The target is a bacterial coiled coil domain-containing protein.

Target sequence: MTEKRDAYVDKFKAELDRLNAKISEMEAKARSATADAKIKYENELTQLRQKRDEAKKKLDEVRDSSGDAWQDLKGGFERSWESFSTAVGKAVERFK

Starting minibinder: SNDENYLDATDSEFQSYIDEFQSALLLNTSIAEDFEEAGADPKLVRKLKRLIRRFERILENPTKADIRKLKRLLRKIRRLRRKIKNAQ

Structure prediction before any mutation:
């Protein structure tokens, strides 16, 4: 009955874990950066963490919903996910 | 920018773009299925699925040269998603 919702959540949770590992790599790079570069990296990391946390919160809301309510929550989650995943791609330019 | 050349990306930068595109593939595949189940215009849904399939095929063996094409395809996918949503 909830297998479709659970499969949806599992797929996005796996992707969240993968992108979160990428943030951890960026954090390590920021720790070894020069003072000027570190400021830019920390600003970018703050934005990435914020977007990640918003997407995770909404994915948790999808997971925790009952019945068909999760279908109404998907739109909000998907917008937050798209914002987060796009920001990961843009972070590449900042971490040169 | 839409016309940026990504051939000089480092391997780490390249992987970050691929990570973004894999996440976008997952999301847009889900959205296309949702439109189909909701009875959206079948011509537009078929067009959306064709764009997603093209995007997916490039991601099977992507190169740095493919980043610009993947970004362009993703813009087309997002535009078509809005068109389908607005038609409902």
């Amino acid at each position: 009955m909830t297998e479709k919702r659970d499969a949806y959540v599992d797929k996005f949770k796996a992707e969240l874990d993968r992108l979160n590992a990428k943030i951890s790599e960026m954090e390590a790079k920021a720790r070894s950066a020069t003072a000027d570069a570190k400021i830019k990296y920390e600003n970018e990391l703050t934005q990435l963490r914020q977007k990640r946390d918003e997407a995770k919160k909404k994915l948790d809301e999808v997971r925790d919903s009952s019945g068909d309510a999760w279908q109404d929550l998907k739109g909000g989650f998907e917008r937050s996910w798209e914002s987060f995943s796009t920001a990961v791609g843009k972070a590449v330019e900042r971490f040169k | 920018s839409n016309d940026e050349n990504y051939l000089d990306a480092t391997d780490s930068e390249f992987q970050s773009y691929i990570d973004e595109f894999q996440s976008a593939l997952l999301l847009n595949t889900s959205i296309a299925e949702d439109f189909e189940e909701a009875g959206a215009d079948p011509k537009l849904v078929r067009k959306l699925k064709r764009l997603i399939r093209r995007f997916e095929r490039i991601l099977e063996n992507p190169t740095k040269a493919d980043i610009r094409k993947l970004k362009r395809l993703l813009r087309k996918i997002r535009r078509l998603r809005r068109k389908i949503k607005n038609a409902q």

Every structure and outcome here is predicted, and none comes from a measurement.

## Variant 1: Glu20Lys and Ser30His

On binder helix 1, Glu20 rests against target Gly89, while Ser30 grazes target Tyr8, Lys74 and Glu78. With Glu20Lys and Ser30His, the design ranks lower than the start, which is retained. Lys20 meets target Thr86 and Gly89, and His30 meets Tyr8 and Phe12, but binder Arg78 loses its hydrogen bond to Thr86. Neither substitution can be blamed alone.

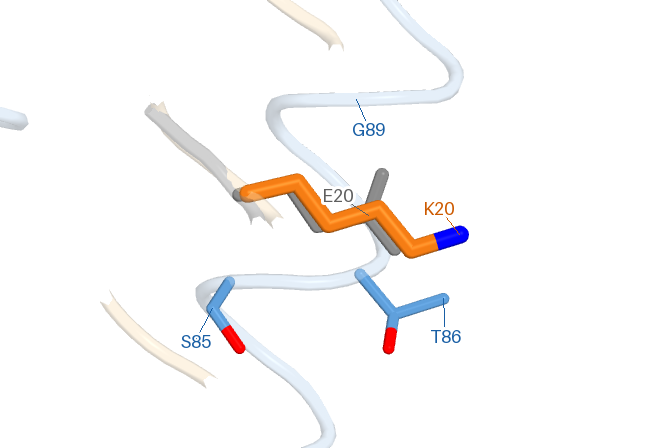
Glu20Lys beside target Ser85, Thr86 and Gly89, with the old side chain gray, the new one orange and target residues blue. Dashes in these pictures mark polar contacts in a single prediction; the text goes by what most predictions agree on, which may be fewer bonds.

## Variant 2: Leu26Ile and Glu37Gln

In helix 1, Leu26 lies against target Lys11, Phe12 and Glu15, and Glu37 forms a salt bridge with target Lys4. The double substitution comes out behind in the prediction and is dropped. Ile26 keeps the same partners, whereas neutral Gln37 loses the bridge. That loss may matter, though isoleucine's different branching could too.

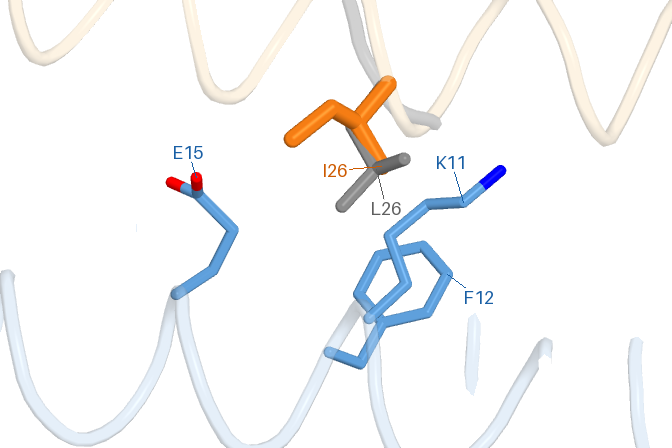
Leu26Ile with target Lys11, Phe12 and Glu15.

## Variant 3: Arg81His

Binder Arg81, on helix 3, pairs with target Glu82. Histidine here ranks far lower, so the start stays. The complex cannot be modelled confidently, leaving no contacts to interpret. A shorter, mostly neutral side chain plausibly cannot sustain the salt bridge.

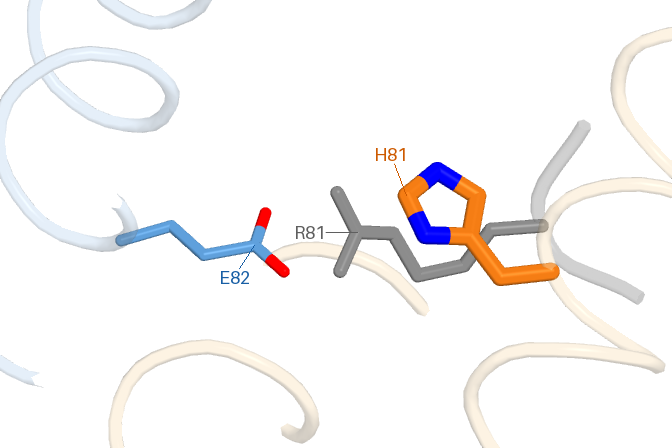
Arg81His with target Glu82.

## Variant 4: Ser12Met and Ile31Val

Ser12 and Ile31 of helix 1 only brush target Lys22 and Glu78, respectively. Replacing both is predicted to be tolerated, with no real gain, and is not carried forward. Met12 reaches target Lys29 and Val92, but binder Tyr17 loses its packing on Val92, so the changes may cancel.

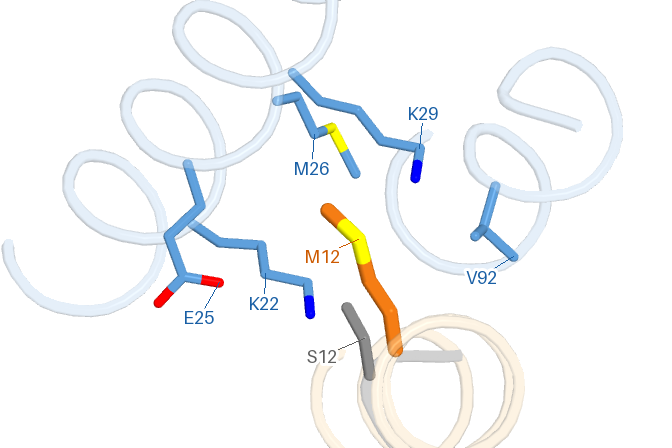
Ser12Met with target Lys22, Glu25, Met26, Lys29 and Val92.

## Variant 5: Ala24Met and Ser30Phe

On helix 1, Ala24 has no stable target contact, and Ser30 only skims target Tyr8, Lys74 and Glu78. This variant is far superior by the score and becomes the best design so far. Met24 lies across target Glu82, Ser85 and Thr86, and Phe30 settles against target Tyr8, Lys11 and Phe12. The larger hydrophobic side chains probably fill space left open before, though their shares cannot be separated here.

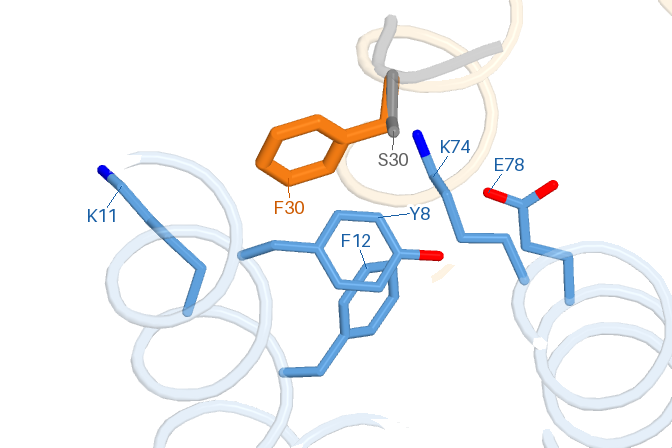
Ser30Phe with target Tyr8, Lys11, Phe12, Lys74 and Glu78.

## Variant 6: Ile31Met

Ile31 of helix 1 makes glancing contact with target Glu78. Methionine ranks level with the best design so far and is not adopted. It too only grazes Glu78, suggesting a position at the interface margin.

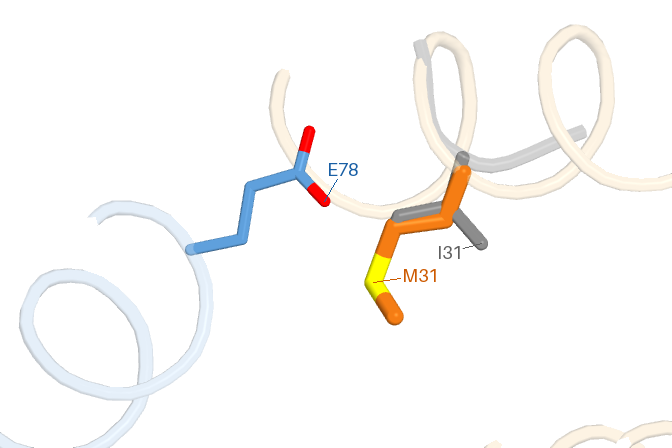
Ile31Met with target Glu78.

## Variant 7: Asp34His

Asp34, further along helix 1, bridges to target Lys74 while sitting near the like charge of target Glu78. The substitution is predicted to be damaging, and aspartate stays. His34 hardly reaches Lys74, so the lost attraction seems to outweigh any relief from repulsion.

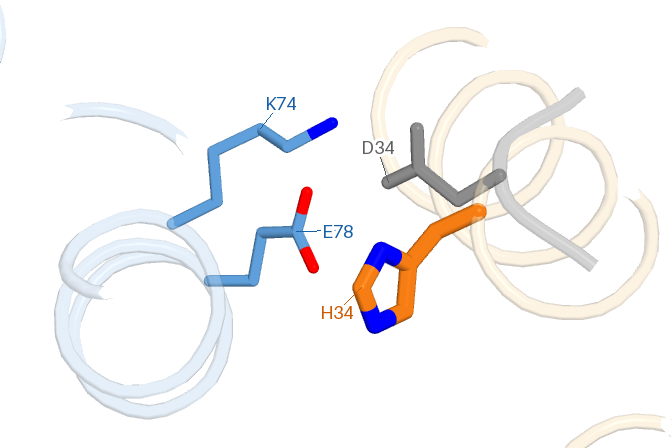
Asp34His with target Lys74 and Glu78.

## Variant 8: Leu27Tyr and Phe30Ala

In helix 1, Leu27 nestles among target Phe12, Glu78, Trp81 and Glu82, while Phe30 covers target Tyr8, Lys11 and Phe12. The variant is predicted to bind much more weakly and is discarded. Tyr27 gains a hydrogen bond to Glu82 but leaves Phe12, and Ala30 retains only Phe12. Uncovering the aromatic patch is a likely cost, to which either substitution could contribute.

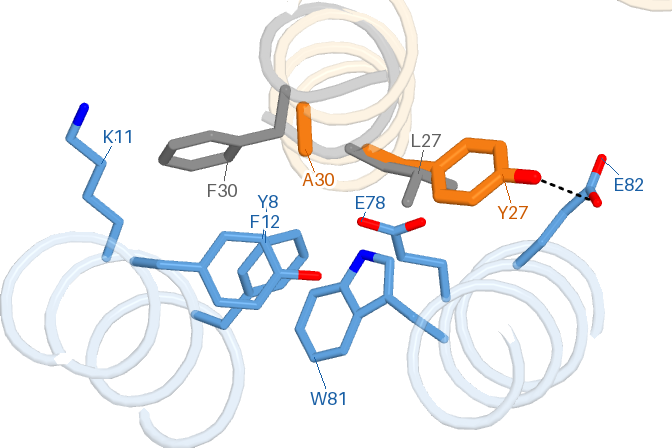
Leu27Tyr and Phe30Ala with target Tyr8, Lys11, Phe12, Glu78, Trp81 and Glu82.

## Variant 9: Glu13Ala

Glu13, early in helix 1, leans on target Val92. Alanine leaves the ranking essentially unchanged and is not kept. Ala13 only brushes target Val92 and Lys96, so the glutamate's packing appears dispensable.

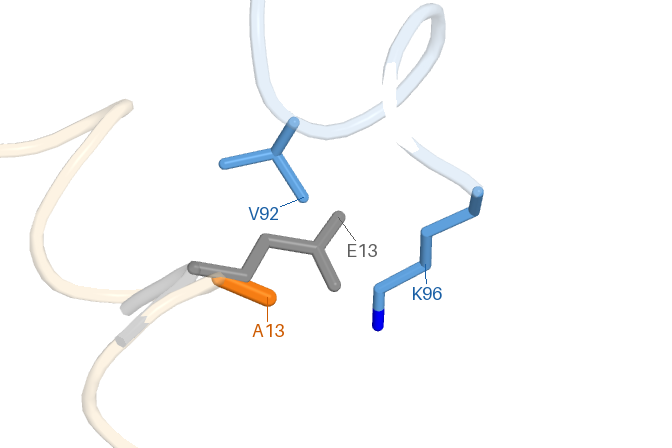
Glu13Ala with target Val92 and Lys96.

## Variant 10: Ser23Asp

Ser23, midway along helix 1, fits against target Glu15 and Trp81, with backbone hydrogen bonds to both and another hydrogen bond to Ser85. Aspartate comes out far behind in the prediction, so serine remains. Asp23 gains a salt bridge to target Arg18 but loses the backbone bonds and brings negative charge beside Glu15. Repulsion in this close-fitting site probably outweighs the new bridge.

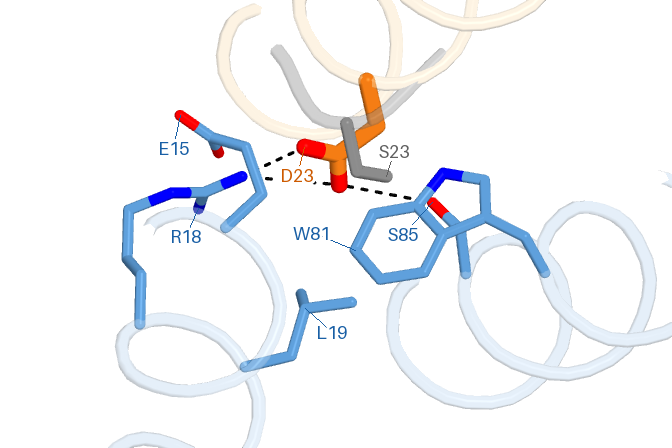
Ser23Asp with target Glu15, Arg18, Leu19, Trp81 and Ser85.

## Variant 11: Met24Asn

Met24 of helix 1 spans target Glu82, Ser85 and Thr86. The asparagine variant is inferior by the score and is set aside. Its shorter, polar side chain scarcely reaches Glu82 and Ser85, which suggests that methionine's packing contributes in its own right.

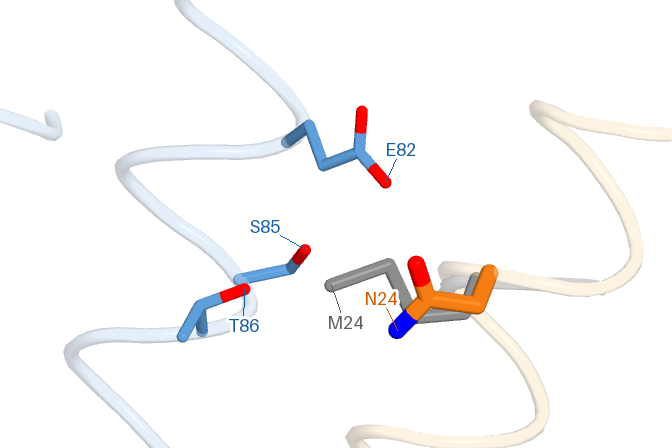
Met24Asn with target Glu82, Ser85 and Thr86.

## Variant 12: Asp19Thr

Asp19 of helix 1 lies against target Arg18 and forms a salt bridge with it. Threonine ranks lower and is rejected. Thr19 makes only faint contact with target Glu15, Leu19 and Lys22. This basic stretch of the target apparently favors an acidic partner.

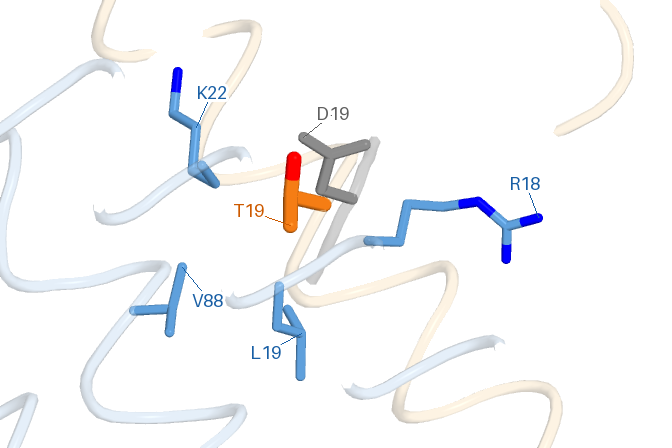
Asp19Thr with target Arg18, Leu19, Lys22 and Val88.

## Variant 13: Tyr17Ala and Glu37Asn

On helix 1, Tyr17 covers target Val92 and hydrogen-bonds to Glu93, while binder Glu37 pairs with target Lys4. Together the substitutions are predicted to be severely damaging, and neither is kept. Ala17 and Asn37 both lack lasting target contacts. Losing two widely separated holds may explain the drop, but their individual weights are unknown.

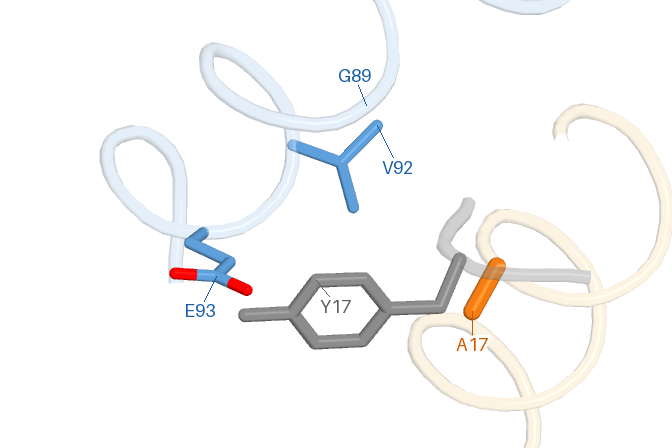
Tyr17Ala with target Gly89, Val92 and Glu93.

## Variant 14: Glu20Tyr

Glu20 of helix 1 now sits over target Ser85 and Gly89. With tyrosine, the binder is predicted to bind more tightly and becomes the best design so far. Tyr20 touches the same residues, so its partners alone do not explain the gain. A broad ring may better cover the shallow surface these small residues leave. Binder Asp19 also gains a salt bridge to target Lys22.

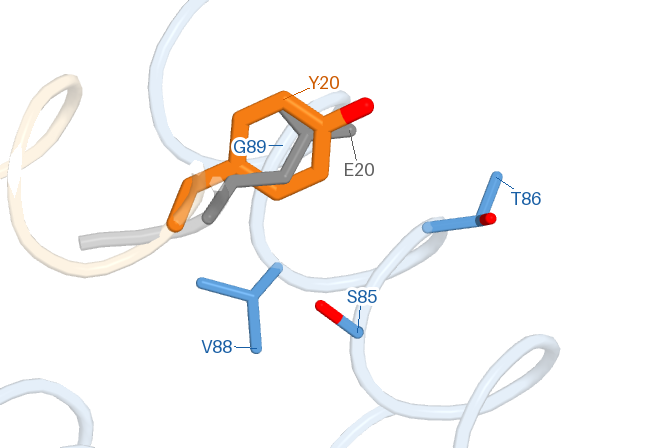
Glu20Tyr with target Ser85, Thr86, Val88 and Gly89.

## Variant 15: Ser16Tyr and Leu27Glu

In helix 1, Ser16 hydrogen-bonds to target Lys22 and touches Val92, while Leu27 rests on target Glu78, Trp81 and Glu82. The pair ranks far lower and is dropped. No reliable arrangement of the complex emerges. Glu27 might be repelled by the two target glutamates, and Tyr16 might crowd its site, but both ideas are conjecture.

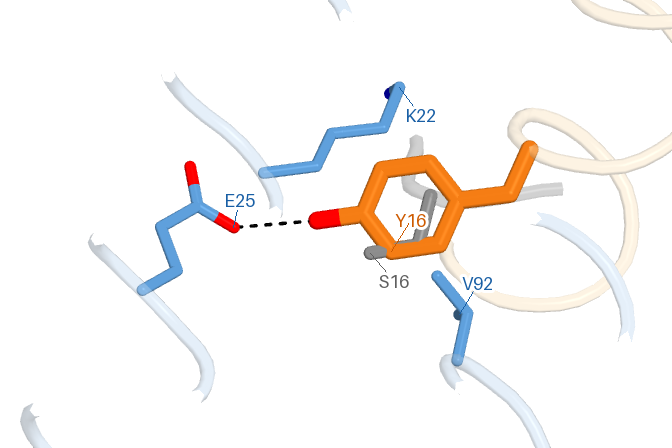
Ser16Tyr with target Lys22, Glu25 and Val92.

## Variant 16: Leu27Met

Here binder Leu27, which contacts target Glu78, Trp81 and Glu82, is replaced alone. The prediction puts methionine behind, and leucine stays. Met27 keeps those partners and adds target Phe12, so the contacts do not explain the result. Leucine's branched, less flexible shape may simply fit better.

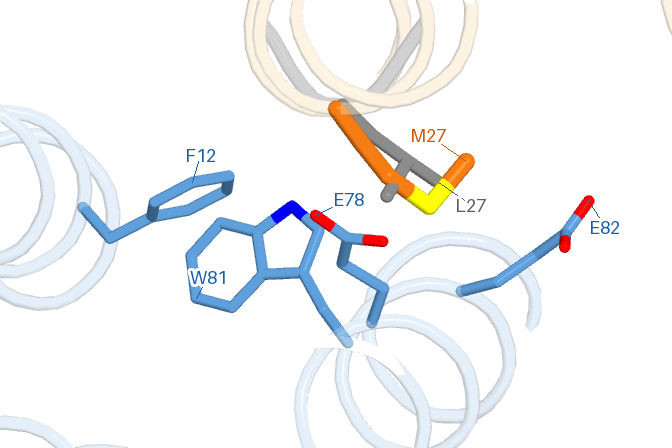
Leu27Met with target Phe12, Glu78, Trp81 and Glu82.

## The final design and what the target favors

The best design overall carries Glu20Tyr, Ala24Met and Ser30Phe. It ranks far higher than the start, and its interface is predicted with confidence.

Final sequence: SNDENYLDATDSEFQSYIDYFQSMLLLNTFIAEDFEEAGADPKLVRKLKRLIRRFERILENPTKADIRKLKRLLRKIRRLRRKIKNAQ

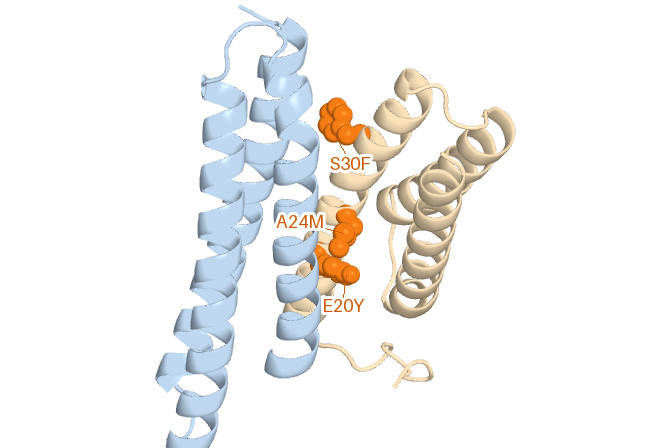
The final complex, with the target pale blue, the binder pale orange and the side chains that differ from the start as orange spheres.

The predictions favor a hydrophobic stripe along binder helix 1. It places tyrosine at 20 over target Ser85 and Gly89, methionine at 24 against Ser85 and Thr86, leucine at 27 beside Trp81, and phenylalanine at 30 on Tyr8 and Phe12. Binder Ser16, Tyr17 and Leu26 also seem worth keeping, although they, like position 30, were changed only alongside another residue.

Within that stripe, position 23 favors small, neutral serine over aspartate. Around it, the models favor complementary charges: binder Asp19 near target Arg18 and Lys22, binder Asp34 near target Lys74, and binder Arg78 and Arg81 near target Glu82. Binder positions 12, 13 and 31 appear tolerant of the substitutions tried.

The predictions argue against removing the charges at binder positions 19, 34 and 81, putting an acid at 23 beside target Glu15, shortening the main packing side chains, or replacing Leu27, even with a residue that touches more of the target.